# Shaping a minibinder against YjaB

A tyrosine stands out among the leucines on one helical face of YjaB, a putative N-acetyltransferase. Its ring offers a broad surface to the 63-residue minibinder studied here.

Target sequence: MGQHSVIHTPRQRDYVELTRVWEASVRATHDFLPDSYIELLKNLVLTRYLDAVMLVCTKDSRQRITGFAGVAVGKIEMLFIDPAHRGQGLGKQLLRYAMEQFNADQLDVNEQNTQALAFYLKQGFEVVGRSEVDGMDQPYPLLHMRLRQNQQRSQHA

Starting binder: METAEERAKREEDEAAEKYSDPREQLEARKRVMRRLMKEEVRRNGLENVPESLILYLLFGLFI

Predicted starting complex, target first:
């Protein structure tokens, strides 16, 4: 049985650390990207996108951030787990919190991210649409997912 | 003098103001962010990287 992390609400002073979790996640799966490109995107995350969402995060025993989620208007816009802490159920913890506390029932996932797609299908989301993004000969289509209609909590006081 | 960050915030706010629905407001902001991102990619000589990859990396779900 693993140790469960308490869900925390990041403040602006935590944004640099959140952005480092984002960077680690991206570099672990996209090591071919030029450093200058990663630095450009990192700056956008730090200065613009973290302010555009409601944030929650997980921390390890040393109070270091291990993952975070960003939610806006019922939609999960960001979910990033530090690669060193993957496989420990942190994604599920953050997702369940967003669903229960922020009423998040929608998300988009890149079609090519088959691992994330499988994860969301397992959590009760279903594909309800697909859109192509502007692109090259090899576009990166988005799958639009929504929590299935009958996924209501049955807990009542 | 307006910084790039201040310009981005202003343009996002202006675009969102055209809508009353919060979902439409957020989508309007995303369209502005996408456009300004394209400009920044060009300014930094990175136009050989697909634009769709930019959105995937920024709004990705990496678990």
């Amino acid at each position: 049985m693993g140790q469960h992390s308490v869900i925390h609400t990041p403040r602006q002073r935590d944004y640099v650390e959140l952005t480092r979790v984002w960077e680690a996640s991206v570099r672990a799966t996209h090591d071919f990207l030029p450093d200058s490109y990663i630095e450009l995107l990192k700056n956008l995350v730090l200065t613009r996108y973290l302010d555009a969402v409601m944030l929650v995060c997980t921390k390890d025993s040393r109070q270091r951030i291990t993952g975070f989620a960003g939610v806006a208007v019922g939609k999960i816009e960001m979910l990033f787990i530090d690669p060193a802490h993957r496989g420990q159920g942190l994604g599920k913890q953050l997702l369940r919190y967003a669903m229960e506390q922020f009423n998040a029932d929608q998300l988009d996932v890149n079609e090519q991210n088959t691992q994330a797609l499988a994860f969301y299908l397992k959590q009760g989301f279903e594909v309800v649409g697909r859109s192509e993004v502007d692109g090259m000969d090899q576009p990166y289509p988005l799958l639009h997912m929504r929590l299935r209609q009958n996924q209501q909590r049955s807990q009542h006081a | 003098m307006e910084t790039a960050e201040e310009r981005a915030k202003r343009e996002e706010d202006e675009a969102a103001e055209k809508y009353s629905d919060p979902r439409e407001q957020l989508e309007a902001r995303k369209r502005v962010m996408r456009r300004l991102m394209k400009e920044e990619v060009r300014r930094n000589g990175l136009e050989n990287v697909p634009e769709s990859l930019i959105l995937y990396l920024l709004f990705g779900l990496f678990i």

All structures and outcomes below are computed, and none has been tested by experiment.

The tyrosine is target Y37, next to target L40, L41 and L44. The binder covers this patch with helix 2, a loop and helix 3. Its tail makes backbone hydrogen bonds with the target strand bearing L79 and I81. Each design modifies the best one so far, called the working design.

## 1. M37F

The predicted binding outlook for M37F is likely negative. In binder helix 2, M37 rests against target L44. Phenylalanine is bulkier and less flexible, but the variant cannot be placed reliably on the target, so no contacts explain the result. The starting binder remains the working design.

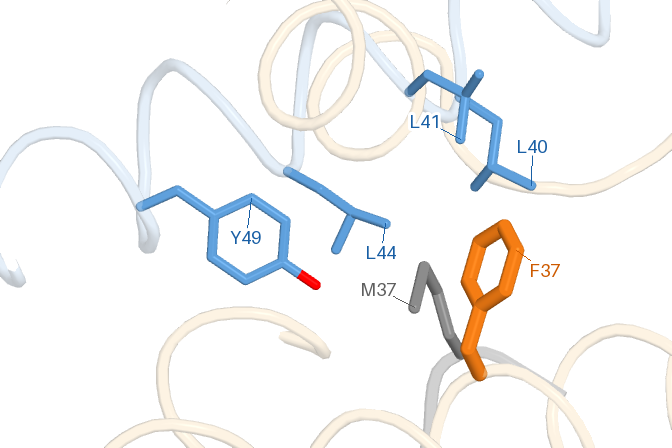
M37F, laid onto the earlier pose, near target L40, L41, L44 and Y49, with the old side chain gray, the new one orange and target residues blue. Each close-up shows one of several predicted models, with close polar atoms joined by dashes; the text follows the consensus of the predictions, so the two can differ.

## 2. M37F, Y56S and I63F

My prediction is that M37F, Y56S and I63F together greatly strengthen binding. Binder F37 spreads across target Y37, L40, L41 and L44, where methionine reached only L44. In helix 3, the smaller S56 keeps target N110 and gives up H30. At the binder's end, F63 keeps target F119 and trades L79 and I81 for G91.

An aromatic ring plausibly suits the leucine patch, yet M37F alone is unfavorable, so context matters and no single change can take the credit. All three are carried forward.

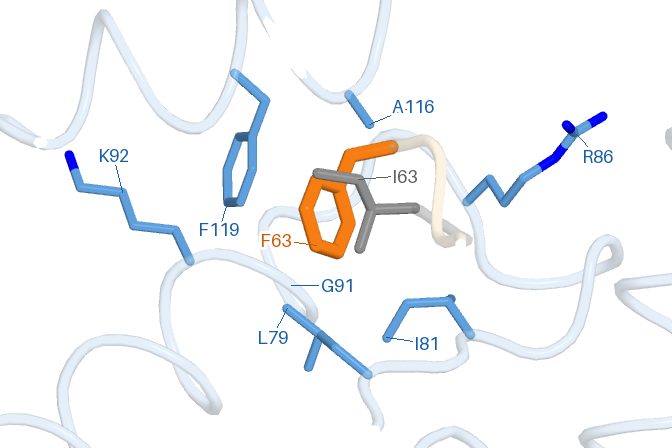
I63F with target L79, I81, G91 and F119.

## 3. L53F

The L53F variant's affinity is estimated to be far lower than that of the working design. Binder L53, in helix 3, lies against target F32 and Y140. The ring leaves Y140 for target H30, F32 and L33, while binder L58 loses target Y49 and binder F59 loses target E77. The extra bulk may unseat the helix. Leucine stays.

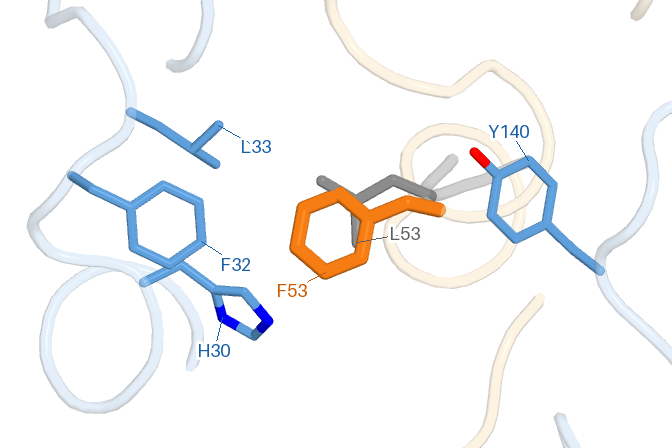
L53F with target H30, F32, L33 and Y140.

## 4. F37I

For F37I, the modelled outlook is likely very negative. Binder F37 spans target Y37 and the neighboring leucines, whereas the isoleucine variant has no dependable docked arrangement. A shorter, branched side chain may cover the patch poorly, though there are no new contacts to confirm this. The change is dropped.

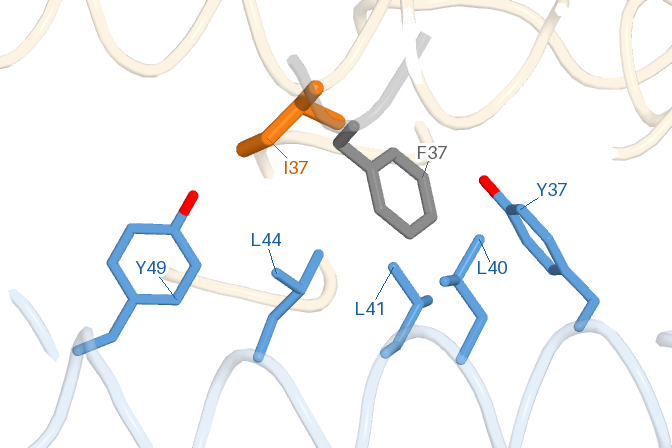
F37I with target Y37, L40, L41, L44 and Y49.

## 5. K9E, L53I and L61F

I expect K9E, L53I and L61F together to weaken binding greatly. Position 9, in binder helix 1, only grazes target R48 with either charge. Binder I53 keeps target F32 but loses Y140. In the tail, L61 sat against target L79, whereas F61 merely brushes L79 and Y120.

Losing target Y140 echoes design 3, although the three effects cannot be separated. None of the changes is kept.

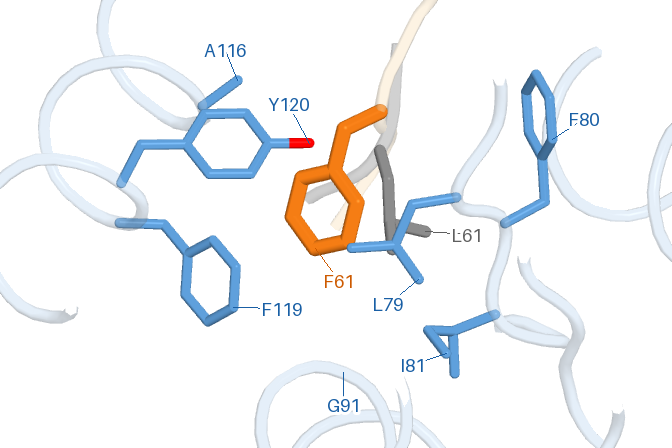
L61F with target L79, F80, F119 and Y120.

## 6. R34M

The R34M variant's affinity is estimated to be higher than that of the working design. Neither arginine nor methionine at this helix 2 position keeps a lasting contact with the target. Elsewhere, binder F63 gains target Q115, but the contacts offer no direct explanation. R34M joins the working design.

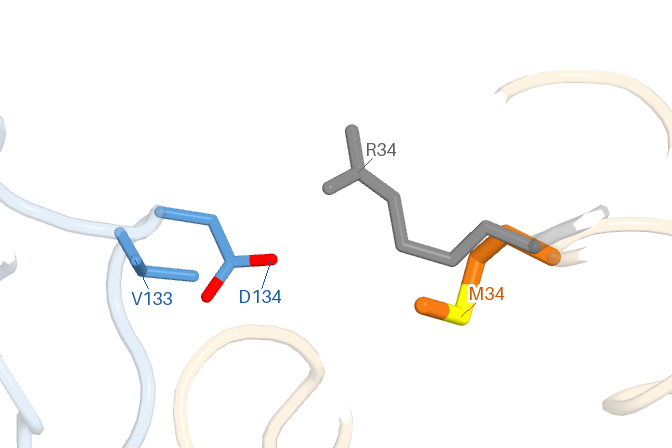
R34M with target V133 and D134.

## 7. E40Y

The computed outlook for E40Y is likely strongly negative. Both side chains reach from binder helix 2 to target L40. Around them, binder M33, N44 and L46 lose target R48, L40 and S36, respectively. New contacts, including a salt bridge from binder E27 to target K75, apparently fail to compensate. The ring may shift how the helix lies. E40 is retained.

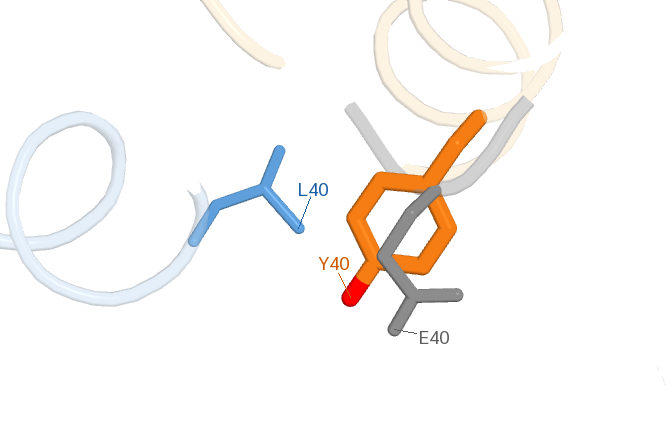
E40Y beside target L40.

## 8. F37I in the presence of M34

My prediction is that F37I, now alongside binder M34, greatly weakens binding. This time there is a structure to read: I37 holds target L41 and L44 but misses Y37 and L40. Binder R23 also loses its hydrogen bond to the backbone of target V73. Both side chains are hydrophobic, so the difference probably lies in reach and shape. Phenylalanine stays.

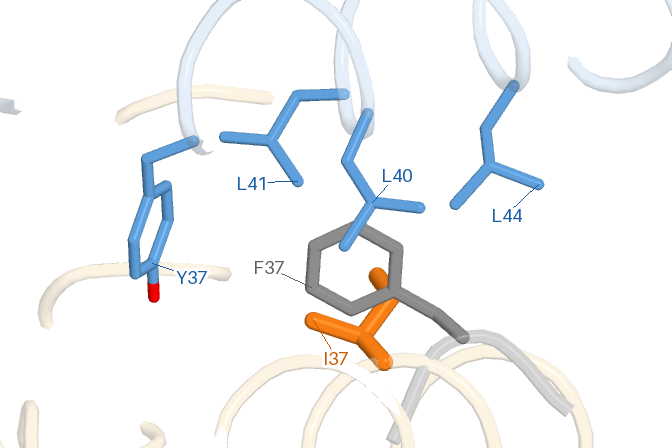
F37I with target Y37, L40, L41 and L44.

## 9. L46F, L61M and F63W

With L46F, L61M and F63W, estimated affinity falls below that of the working design. In the binder loop, F46 adds target L40 to S36 and Y37. Binder M61 keeps target L79 and Y120, swaps V109 for A116, and makes a backbone hydrogen bond to N113. Binder W63 keeps target F119 but loses Q115.

These mixed gains and losses do not identify a cause, and the set is discarded.

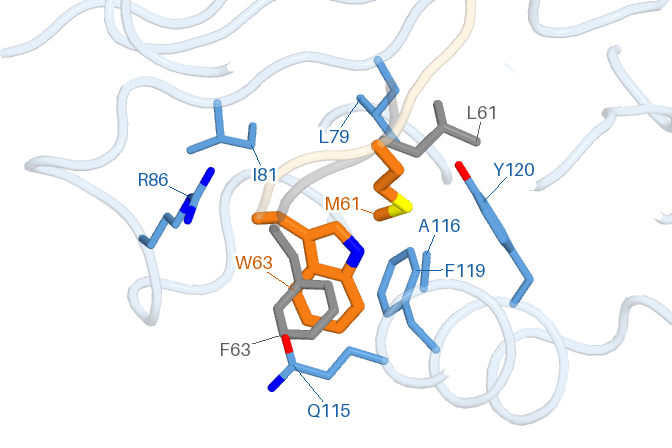
L61M and F63W with target L79, Q115, A116, F119 and Y120.

## 10. M33E

The predicted outlook for M33E is likely very negative. In binder helix 2, M33 lies against target R48 and Y49. Glutamate forms a salt bridge with target R48 and touches L44, but leaves Y49. The ion pair may not repay the cost of stripping water from a charge beside a hydrophobic patch. Methionine is kept.

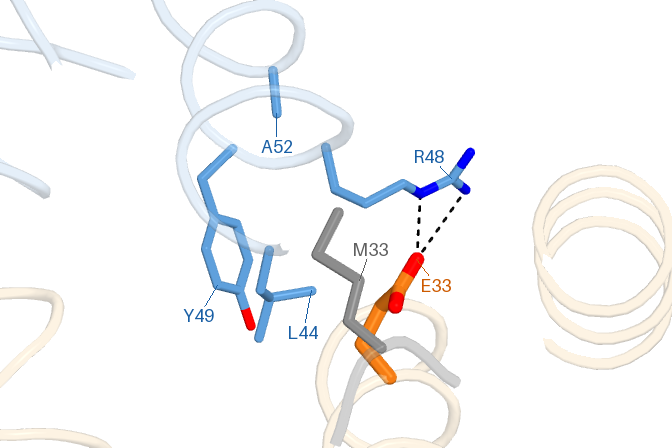
M33E with target L44, R48, Y49 and A52.

## 11. E51F

I expect E51F to weaken binding. At the start of binder helix 3, E51 touches target V133 and sits near the like charge of D134. Phenylalanine removes that repulsion but only skims target Y37 and D134, and binder S52 loses its hydrogen bond to the backbone of target Y140. Glutamate often stabilizes a helix's first turn, which may matter more here. E51 stays.

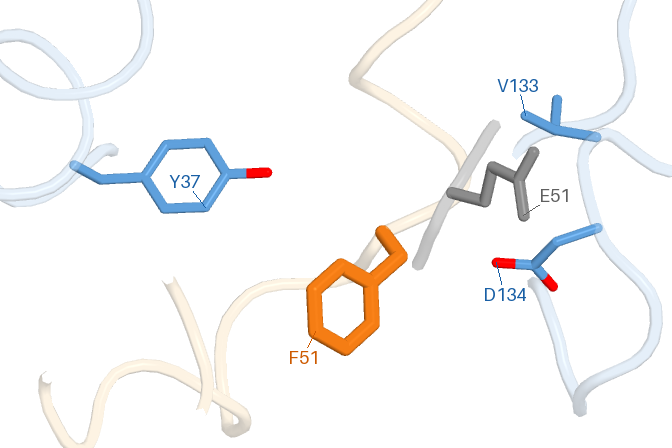
E51F with target Y37, V133 and D134.

## 12. E51P

The E51P variant's affinity is estimated to be far below that of the working design. Proline also removes the charge near target V133 and D134, but no trustworthy placement emerges, so contacts cannot explain the loss. Its ring may constrain the backbone awkwardly just after binder P50. The working design is unchanged.

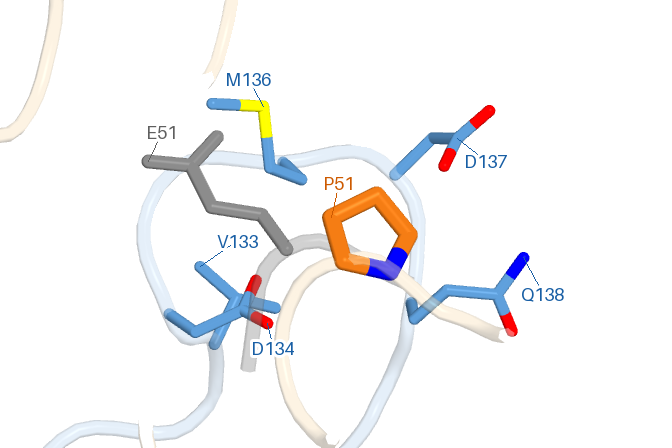
E51P with target V133, D134, M136, D137 and Q138.

## 13. V49A

For V49A, the modelled outlook is likely neutral. In the binder loop, alanine still touches target Y37, as valine did, and adds a backbone hydrogen bond to it. Binder E40 meanwhile loses target L40. Valine's extra bulk seems dispensable, but with no clear gain the change is not carried forward.

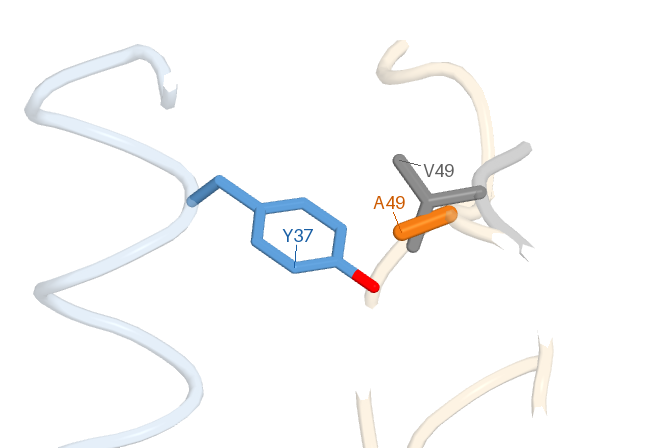
V49A beside target Y37.

## 14. E27S

My prediction is that E27S weakens binding. Binder E27, in helix 2, lies near the like charge of target E77, while serine makes no persistent contact. The interface does not explain the decline; serine's weaker preference for helices is one possibility. Glutamate stays.

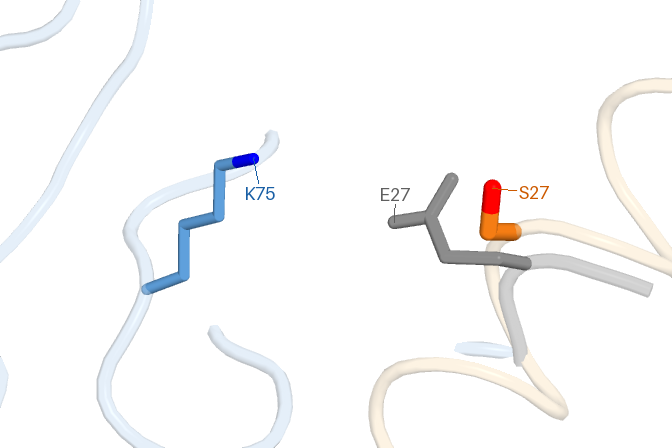
E27S with target K75.

## 15. K9L, G60V and F63I

With K9L, G60V and F63I, estimated affinity is far lower than that of the working design. Beforehand, binder K9 grazes target R48, binder G60 lightly touches target L79 and F80, and binder F63 rests on target Q115 and F119.

The variant finds no convincing position on the target. Valine could restrict a tail that relies on glycine's flexibility, but no change is isolated. All three are dropped.

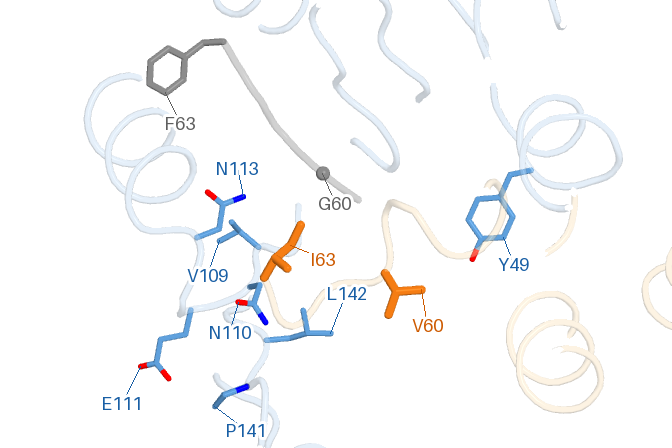
F63I and G60V, laid onto the earlier pose, with target Y49, V109, N110, N113 and L142.

## 16. F63M

The computed outlook for F63M is likely neutral. At the binder's end, methionine keeps target F119, exchanges Q115 for L79 and G91, and makes a backbone hydrogen bond to R86. Binder F62 loses target T29. A flexible hydrophobic chain can apparently stand in for the ring, though the working design keeps F63.

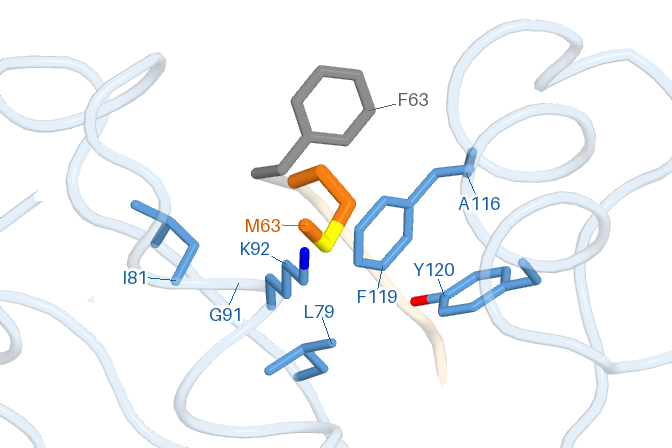
F63M with target L79, I81, G91 and F119.

## 17. E40I, S52M and I54N

I expect E40I, S52M and I54N together to weaken binding sharply. Binder I40 still meets target L40. In helix 3, S52 lay against target V133 and Y140 and hydrogen-bonded to the Y140 backbone; M52 holds Y140 only through its own backbone. Binder N54 gives up isoleucine's faint contact with target Y37 and L41.

Binder P50 and L53 also lose target Y140, suggesting that this edge loosens, although blame cannot be assigned to one change. None is kept.

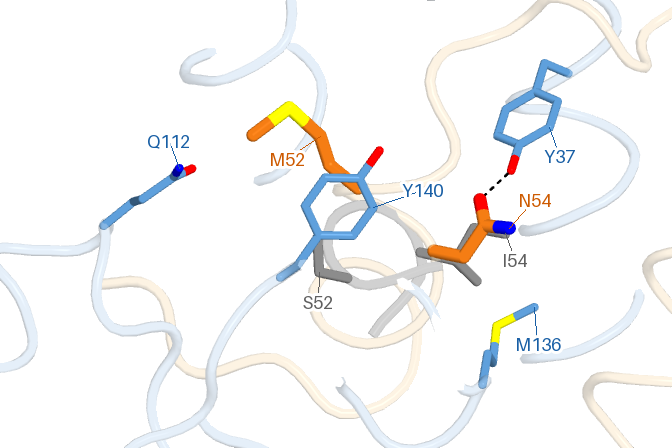
S52M and I54N, with the old binder laid onto the new pose, near target Y37, Q112, M136 and Y140.

## 18. M33Q, F37L and L61Y

The variant with M33Q, F37L and L61Y has an estimated affinity far below that of the working design. Binder Q33 keeps target Y49 but loses R48. Binder L37, like isoleucine earlier, misses target Y37 and L40. Binder Y61 keeps leucine's partners and adds others, including hydrogen bonds to the backbones of target I76 and D108.

Losses along helix 2 may outweigh these gains, or the tyrosine may itself fit poorly. The set is discarded.

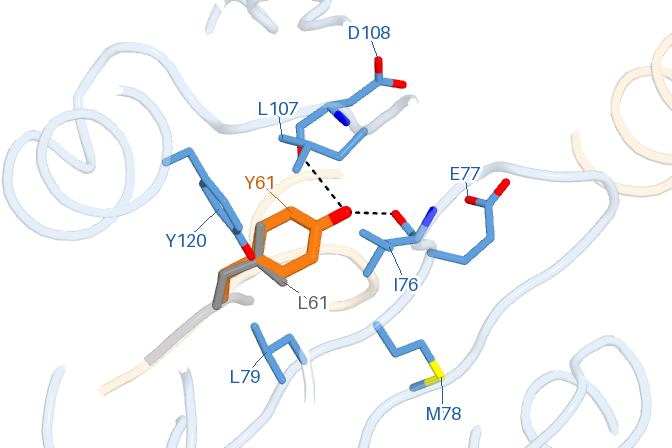
L61Y with target I76, E77, M78, L79, D108 and Y120.

## 19. F59N

The predicted outlook for F59N is likely very positive. At the end of binder helix 3, F59 leans on target E77, an acidic partner for a nonpolar ring. N59 instead hydrogen-bonds to the backbone of target D108, and the backbones of binder N59 and L61 both pair with that of target L79. Binder A8 also gains target R48.

The small amide probably lets the chain approach the strand and satisfy its exposed polar groups. F59N is carried forward.

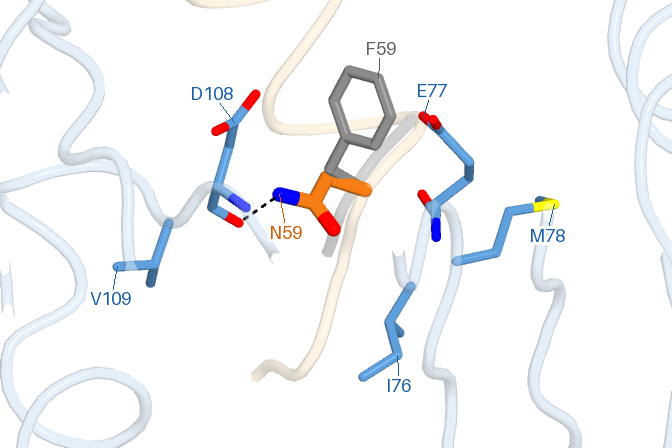
F59N with target I76, E77, M78, D108 and V109.

## What the predictions favor

Design 19 is the best overall. It carries R34M, M37F, Y56S, F59N and I63F, has a confidently modelled interface, and is predicted to bind far better than the start.

Final binder: METAEERAKREEDEAAEKYSDPREQLEARKRVMMRLFKEEVRRNGLENVPESLILSLLNGLFF

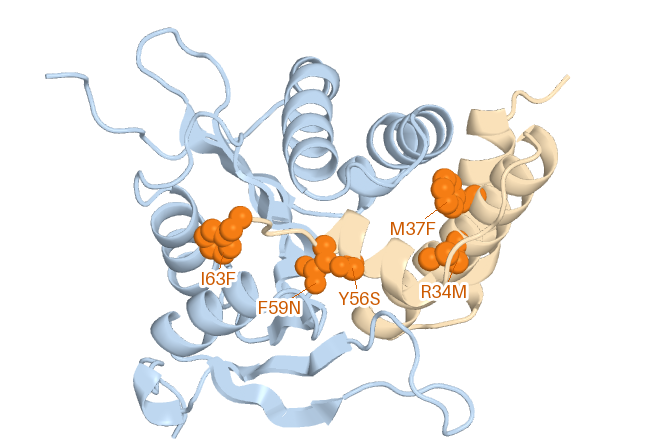
The final complex, with the target pale blue, the binder pale orange and side chains that differ from the start as orange spheres.

On the target's helical face, the predictions favor broad hydrophobic cover. Binder F37, when accompanied by S56 and F63, spans target Y37, L40, L41 and L44, while binder M33 lies against target R48 and Y49. Binder L57 and L58 extend this packing, though neither is varied. Methionine is preferred to arginine at binder position 34, for reasons the contacts leave open.

At the target's strands, they favor a small polar residue, binder N59, and backbone pairing with target L79. The binder's hydrophobic tail follows, with leucine at 61 and either phenylalanine or methionine at 63 against target F119. Binder P50, S52 and L53 hold target Y140, and designs that loosen this grip fare worse.

The predictions discourage isoleucine at binder position 37, a negative charge at 33, aromatic bulk at 40, 51 or 53, and proline at 51. They also favor keeping binder E27 and E51 over the replacements tried, even though each sits near a like charge on the target.